The target was a glycosyl transferase from Rhodobacterales, possibly a single domain of it.

Target sequence: MPAAISVIIPVGNAARSLPGCCAALMEGLEEGLLRELLVADMGSEDDSLRIADAMGGEAVRGPQALGDAVAQAKGQWLLLLRPETRLARGWTVPVADHLSAGQRPAHFRIVHDAPGLGVRLSASLTNLRSGLTGRAVPLQGLLAPRRVVEKAGVPGGRDPMAGLFRRVTGVGSLPAEIRVTG

Starting binder: MLWRENPSSIPLYYADLIAIYASLLEKRLGEVKTPEGAERAVEEYKEQMADAYKSFERALEKVRRLR

In silico complex, binder last:
């Protein structure tokens, strides 16, 4: 079976966090889930694009970079991630199960490095709130059928990822963690 | 470029990750003004490079079993 998932990461001066984000994705490449990496450049002046290239990704540039990346993606599923996040090891199992179970978009569960009690409660409330609204926020990540994202449409403006996430409904929760690293 | 064009490329991506961290450390060391700042920079990237190296070894062992 060909790899089903195109990874899309919008970046803007993300050189410090992008290597960790990509390192976590290597598990998905090893398990045959990931087809390609598209890096939607929102105007980087640091090493972000050199890092993306070294990790086998393709840069998509321009004022509509995120929308253009969605349009170029070849996978039947899209995995949209913030560069300051890192999927926790073992994430490929619940993702693979999800791909075989249906066509529902889903988000990961936010955790923070070295969390205090207040931060853990806030992360739990964010995840609970997504269950009530059926929408994810960008730090949760989004695994969605490509056609769902295409129908929702990537909005223009300053934060097209947040705008897109507000448009995608019916989003479930994966039993997999995503770490906010900075 | 498609990630699946050559499955034997996975160890190379981990090697690239090690090189990336080394390059970022070199850049950071060029910016620091004190030995204490240099020591902190080394410690920050040392752990990331060690983790990448473990992953590189694991990935390379898988490729060797296929050949």
């Amino acid at each position: 079976m060909p790899a089903a998932i195109s990874v899309i990461i919008p970046v803007g001066n993300a050189a410090r966090s992008l290597p960790g984000c990509c390192a976590a994705l290597m598990e998905g490449l090893e398990e045959g889930l990931l087809r390609e990496l598209l890096v939607a450049d929102m105007g980087s002046e640091d090493d972000s694009l050199r890092i993306a290239d070294a990790m086998g990704g393709e840069a998509v540039r321009g004022p509509q970079a995120l929308g253009d990346a969605v349009a170029q993606a070849k996978g039947q599923w899209l995995l949209l991630l913030r560069p300051e996040t890192r999927l926790a090891r073992g994430w490929t199992v619940p993702v693979a199960d999800h791909l075989s179970a249906g066509q529902r978009p889903a988000h990961f569960r936010i955790v923070h490095d070295a969390p205090g009690l207040g931060v853990r409660l806030s992360a739990s409330l964010t995840n609970l709130r997504s269950g009530l609204t059926g929408r994810a926020v960008p730090l949760q990540g989004l695994l969605a059928p490509r056609r769902v994202v295409e129908k929702a449409g990537v909005p223009g403006g300053r934060d097209p990822m947040a705008g897109l996430f507000r448009r995608v409904t019916g989003v479930g929760s994966l039993p997999a963690e995503i770490r906010v690293t900075g | 470029m498609l990630w699946r064009e050559n499955p034997s490329s996975i160890p190379l991506y981990y090697a690239d990750l090690i090189a990336i961290y080394a390059s970022l450390l070199e850049k950071r060391l060029g910016e620091v003004k004190t030995p204490e700042g240099a020591e902190r920079a080394v410690e920050e990237y040392k752990e990331q490079m060690a983790d990448a190296y473990k992953s590189f070894e694991r990935a390379l062992e898988k490729v060797r079993r296929l050949r």

Nothing was measured experimentally; all structures and binding effects were computed predictions.

The first design edited the starting binder, the initial template, with Tyr13 to Glu, Ser23 to Glu and Leu24 to Phe. In the first helix, Tyr13 had rested against target Met26, Leu29, Met55 and Gly56, while the other two only grazed the target. The variant's predicted affinity sank far below the template's, and no reliable bound arrangement emerged. A carboxylate plausibly suited that nonpolar patch poorly, although the edits were not separated.

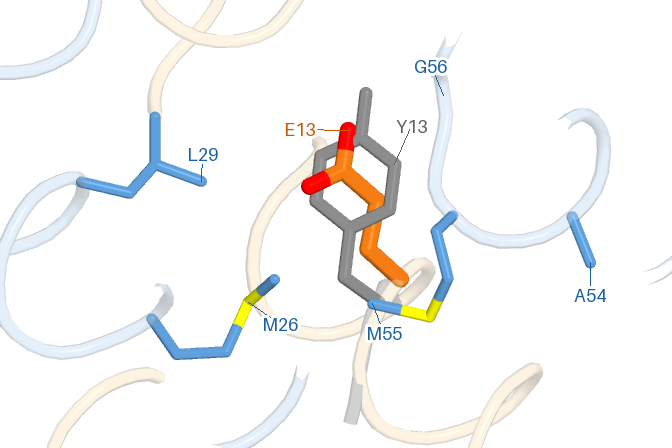
Tyr13 to Glu near target Met26, Leu29 and Met55, with the old side chain gray, the new one orange and target residues blue. Each close-up shows one of several predicted models, with close polar atoms joined by dashes; only those that persist from model to model count as bonds in the text.

Ile10 to Leu was next paired with Tyr14 to Leu. Ile10 had touched target Leu29 and Glu30; Tyr14 had lain against target Met26 and Glu30, hydrogen bonding to the latter. Predicted affinity decreased sharply relative to the template. The binder could not be placed confidently, so the loss of the tyrosine's ring and hydroxyl was only a possible explanation.

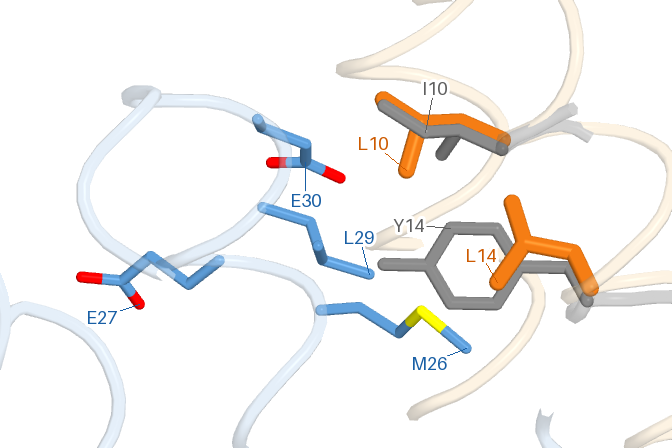
Ile10 to Leu and Tyr14 to Leu beside target Met26, Leu29 and Glu30.

Ile10 to Asn and Tyr13 to Val changed two residues that both contacted target Leu29. When they were modeled, the complex was destabilized. Asn10 made no lasting contact, and Val13 merely brushed target Met26. One polar and one short side chain probably left the hydrophobic surface poorly covered.

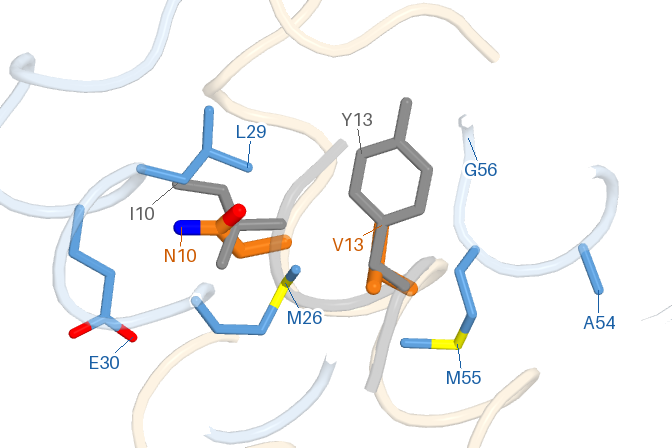
Tyr13 to Val and Ile10 to Asn near target Met26, Leu29, Glu30 and Met55.

Another design combined Leu2 to Tyr, Tyr14 to Phe and Leu17 to Phe. Leu2 had skimmed target Arg35 and Glu36, Tyr14 had bonded to target Glu30, and Leu17 had fitted against target Pro19, Ala23 and Met55. Its expected affinity fell far below the template's, with no dependable complex to inspect. The missing hydroxyl at position 14 or crowding at 17 could have contributed.

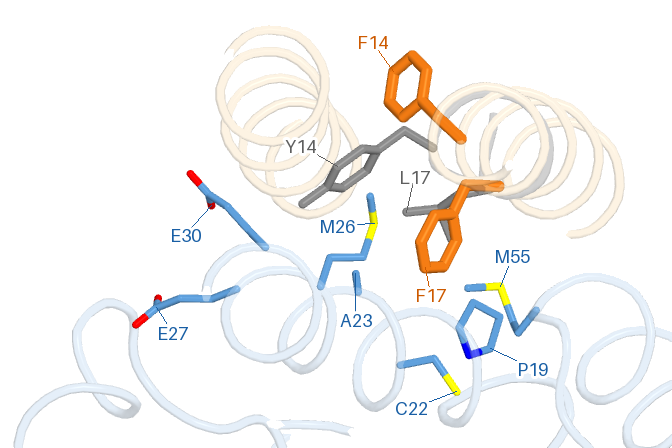
Leu17 to Phe and Tyr14 to Phe among target Pro19, Ala23, Met26 and Glu30.

Asp16 to Leu and Leu17 to Met altered a marginal contact with target Ala54 and the packing against target Pro19, Ala23 and Met55, respectively. Computed affinity decreased against the template. Leu16 still scarcely reached Ala54, Met17 retained only Ala23, and binder Trp3 lost its backbone hydrogen bond to target Arg35. Flexible methionine seemed to fill the site less well than branched leucine.

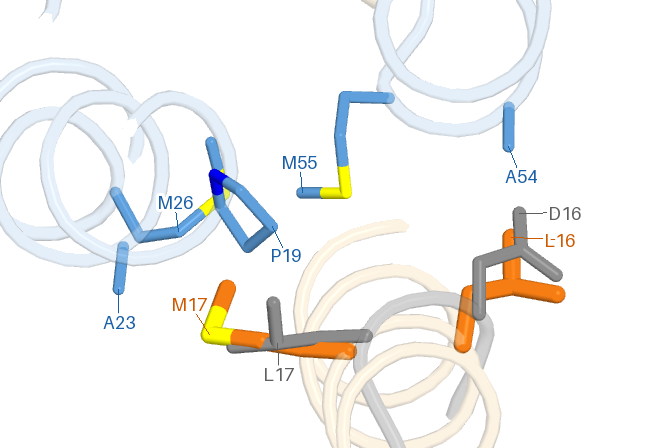
Leu17 to Met and Asp16 to Leu beside target Pro19, Ala23, Ala54 and Met55.

Ile10 to Leu and Tyr13 to Arg replaced residues covering target Met26, Leu29, Glu30, Met55 and Gly56. The modeled complex was destabilized. Leu10 preserved the isoleucine's contacts, but Arg13 reached only Met26, which binder Trp3 no longer touched. New salt bridges, from binder Asp51 and Lys62 to target Arg86 and Glu31 respectively, apparently could not offset the lost aromatic packing.

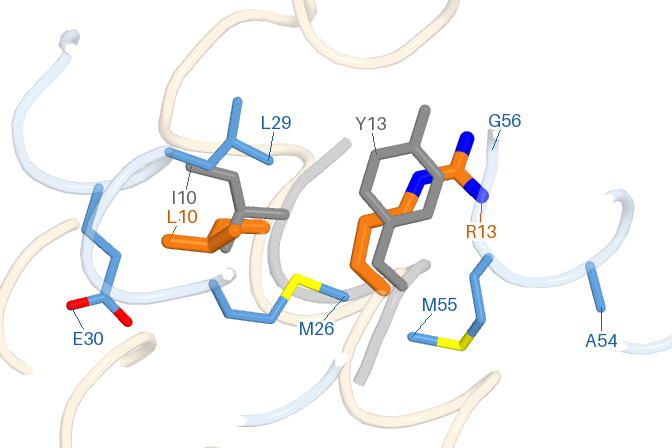
Tyr13 to Arg and Ile10 to Leu near target Met26, Leu29, Glu30 and Met55.

Leu2 to Val, Ile10 to Ala and Tyr14 to Asp changed a peripheral loop residue and two neighbors of target Glu30. The variant's predicted affinity dropped far below the template's, and its placement was uncertain. Smaller side chains probably gave up packing, and Asp14 may also have repelled the glutamate.

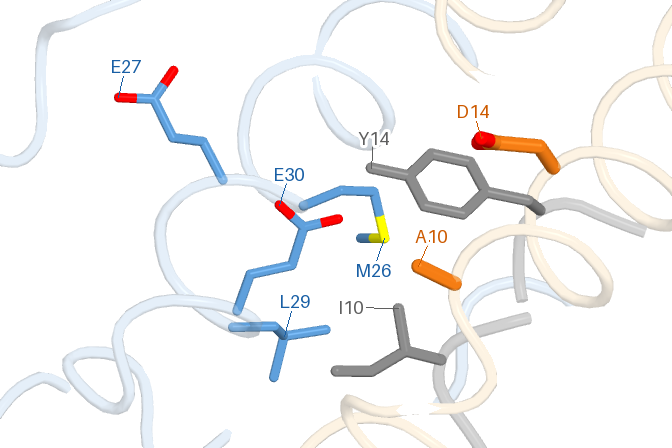
Tyr14 to Asp and Ile10 to Ala beside target Met26, Glu27, Leu29 and Glu30.

Asp16 to Ala came with Arg28 to Glu. Asp16 had hardly touched target Ala54, and Arg28 had sat near the similarly charged target Arg16. Predicted affinity increased, and this design became the template. Ala16 settled against Ala54 and Glu28 formed a salt bridge with Arg16, although binder Trp3 lost contact with target Met26. Closer packing, the exchange of repulsion for attraction, or both could have explained the gain.

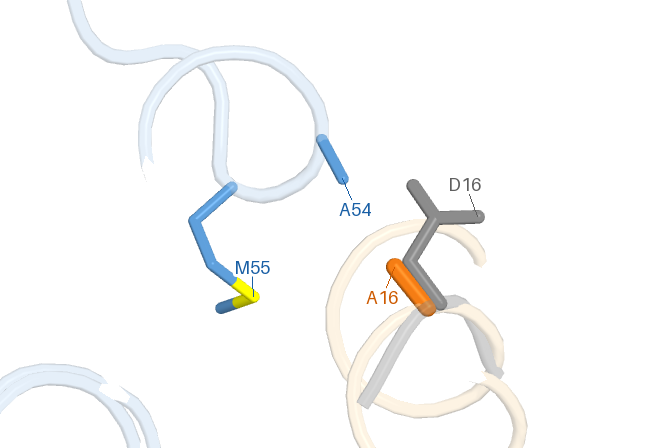
Asp16 to Ala next to target Ala54 and Met55.

Trp3 to Met and Leu17 to Val followed. From the N-terminal loop, Trp3 had contacted target Leu25, Leu29, Leu34, Glu36, Leu37 and Gly56 and hydrogen bonded to the target backbone at Arg35 and Met55. Leu17 had touched target Pro19, Ala23 and Met55. In the model, the complex was destabilized. Met3 held no consistent contact, Val17 lost Pro19, and binder Tyr13 and Ala16 each shed some packing. Both replacements were likely too small for their sites.

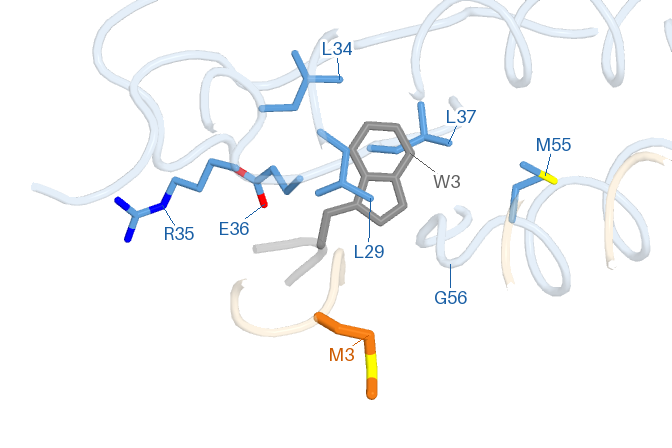
Trp3 to Met among target Leu29, Leu34, Arg35, Leu37 and Met55.

Ile10 to Thr and Gln48 to Pro edited a neighbor of target Leu29 and a second-helix residue hydrogen bonded to target Arg86. The variant's computed affinity sank below the template's. Thr10 touched target Met26 and Glu30 but not Leu29, Pro48 disengaged, and binder Tyr14 lost its bond to Glu30. Nearby packing shifted too, and proline may have distorted its helix.

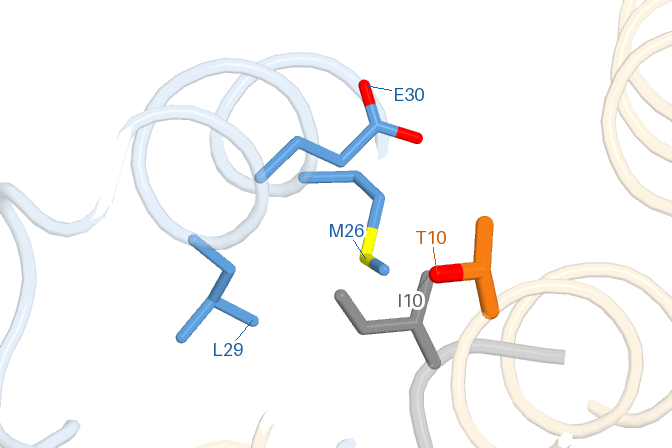
Ile10 to Thr beside target Met26, Leu29 and Glu30.

Tyr21 to Phe, Ala38 to Arg and Val42 to Ile were made together. Only Tyr21 had a steady partner, target Pro19. Expected affinity increased, and all three entered the template. Phe21 kept Pro19, which binder Leu24 now also pressed against, while Arg38 and Ile42 stayed off the interface. A less polar ring may have suited the proline, but effects within the binder could not be excluded.

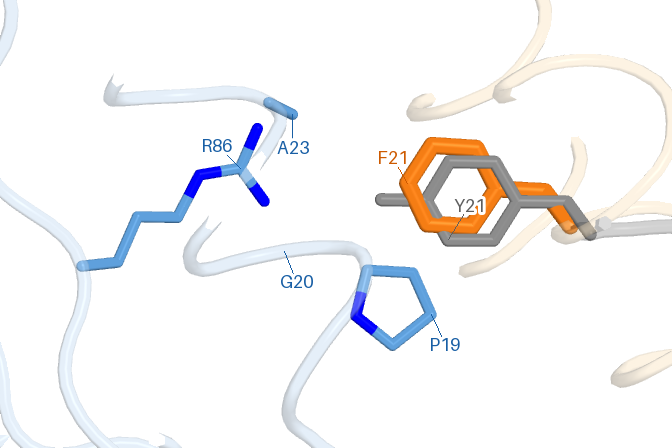
Tyr21 to Phe near target Pro19, Gly20, Ala23 and Arg86.

Phe21 to Met and Arg58 to Asp replaced that ring and an arginine that by then formed a salt bridge with target Glu30. The modeled complex was greatly destabilized. Met21 still touched target Pro19, but Asp58 had no partner, and target Arg16 traded its bridge with binder Glu31 for one with binder Glu44. Reversing the charge near Glu30 and removing the ring were both plausible causes.

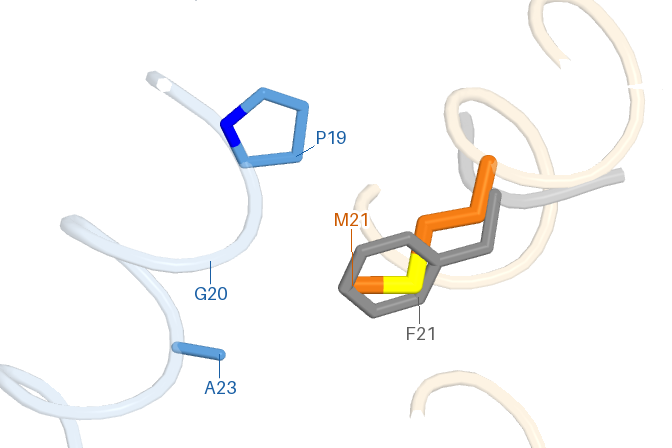
Phe21 to Met beside target Pro19, Gly20 and Ala23.

Met1 to Arg and Glu5 to Asn edited the loop, where Met1 had leaned on target Gly56 and Glu5 had lacked a regular contact. The variant's predicted affinity rose above the template's, and both edits were kept. Asn5 met target Leu29 and binder Ile10 gained target Met26, whereas Arg1 only grazed target Arg35, Glu36 and Glu58. A less negative loop may have seated better on this acidic surface.

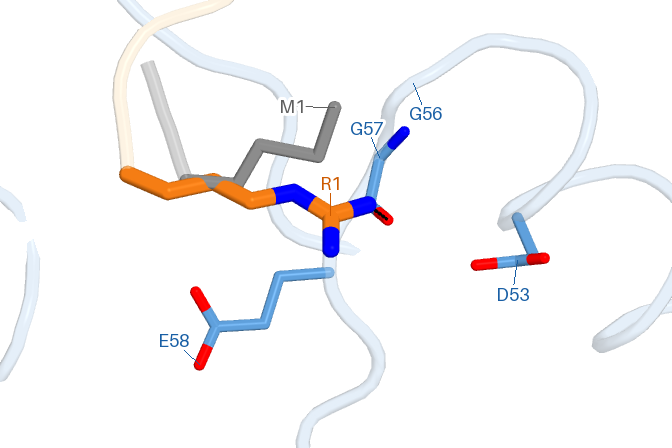
Met1 to Arg near target Asp53, Gly56, Gly57 and Glu58.

Arg1 to Tyr and Tyr14 to Arg changed that lightly engaged terminus and the ring lying on target Met26 and Glu30. Computed affinity decreased steeply from the template's, and no trustworthy binding geometry resulted. Arginine could in principle have paired with Glu30, so the result suggested that charge was no substitute for the ring, though the terminal edit may also have mattered.

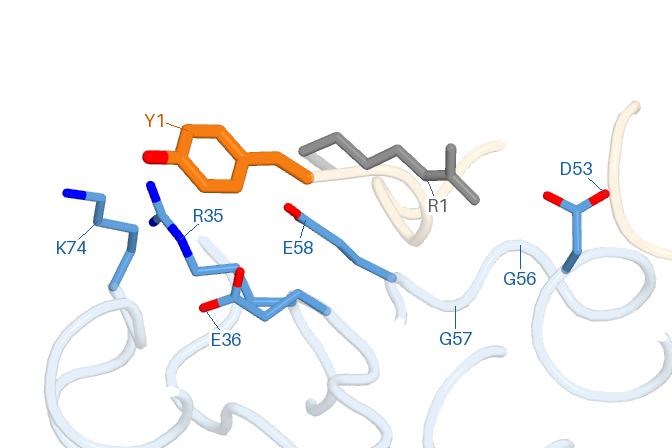
Arg1 to Tyr among target Arg35, Glu36, Asp53 and Glu58.

Pro11 to Ala accompanied Lys27 to Glu. Pro11 had made no persistent contact, and Lys27 had formed a salt bridge with target Asp47. When these were modeled, the complex was stabilized, and the design became the template. Glu27 lay against target Arg16 in a new salt bridge. Binder Arg1 and Asn5 gained hydrogen bonds to target Glu58 and Leu29, respectively, while binder Arg58 lost its bridge. The new pairing or alanine's helical preference might have been responsible.

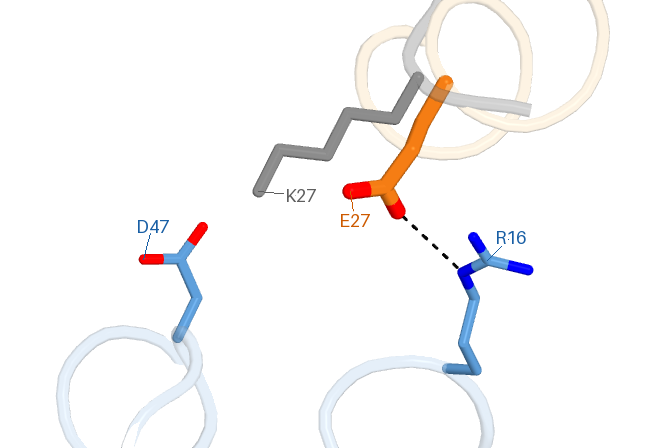
Lys27 to Glu with target Arg16 and Asp47.

Ile10 to Leu and Lys46 to Gly replaced a residue touching target Met26, Leu29 and Glu30 and one outside the interface. Predicted affinity stayed about level with that of the template, which was retained. Leu10 lost Met26, while binder Phe21 gained target Ala23. Leucine thus appeared tolerable, pointing to the tyrosine edits as the likelier problem in the earlier Leu10 designs.

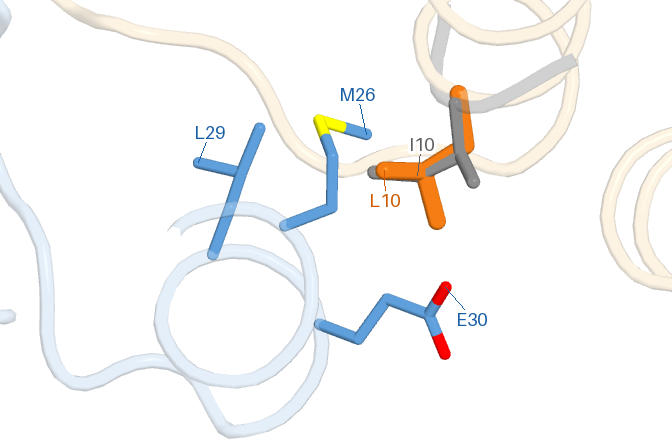
Ile10 to Leu beside target Met26, Leu29 and Glu30.

Arg1 to Asp was combined with Asp51 to Ser. In this template, Arg1 had formed a salt bridge with target Asp53 and hydrogen bonds with target Gly57 and Glu58; Asp51 had just brushed target Arg89. Expected affinity decreased greatly. Asp1 only skimmed target Glu36, Ser51 found no partner, and binder Trp3, Ile10 and Gln48 also lost contacts. Repulsion from the acidic patch probably unsettled the loop, although that edit was not isolated.

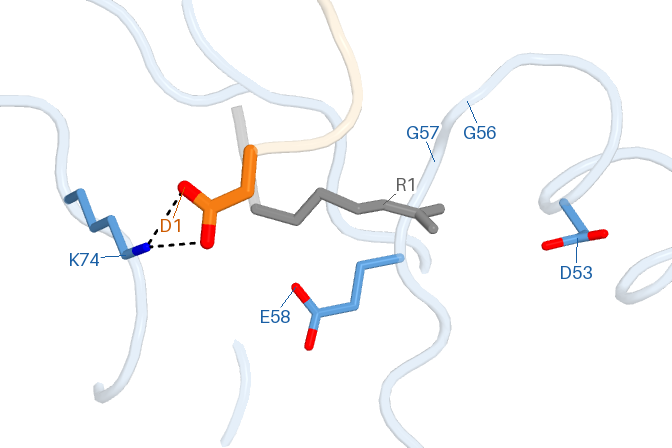
Arg1 to Asp near target Asp53, Gly57 and Glu58.

The best design overall carried Met1 to Arg, Glu5 to Asn, Pro11 to Ala, Asp16 to Ala, Tyr21 to Phe, Lys27 to Glu, Arg28 to Glu, Ala38 to Arg and Val42 to Ile. It was predicted to bind far better than the starting binder, with a confidently modeled interface.

Final binder: RLWRNNPSSIALYYAALIAIFASLLEEELGEVKTPEGRERAIEEYKEQMADAYKSFERALEKVRRLR

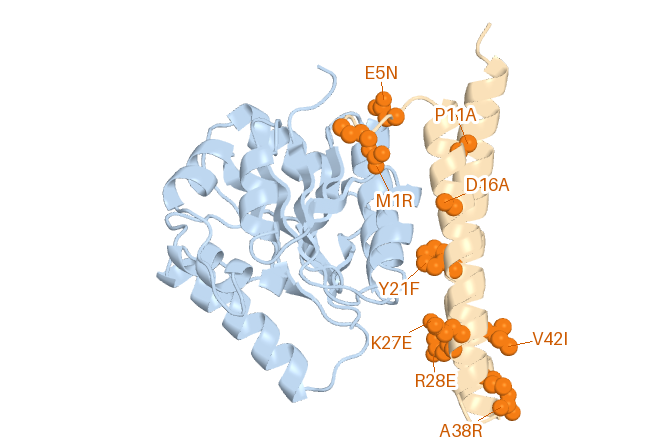
The whole final complex, with the target pale blue, the binder pale orange and side chains differing from the start as orange spheres.

The predictions favored a hydrophobic center: binder Trp3 among the target's leucines, Tyr13 over target Met26, Leu29 and Met55, and Tyr14 hydrogen bonded to target Glu30. Around it, they favored binder Ile or Leu at position 10, with Leu17, Ile20 and Phe21 surrounding target Pro19. At the edges, the preferred designs placed binder Arg1 near target Asp53 and Glu58, Asn5 on target Leu29, Gln48 by target Arg86, and glutamates at 27 and 31 toward target Arg16.

Because every design combined edits, these individual preferences remained inferences. The predictions argued against replacing binder Trp3, Tyr13, Tyr14 or Leu17, making position 10 small or polar, putting proline at 48, or placing acids at 1 or 58, near the target's own carboxylates.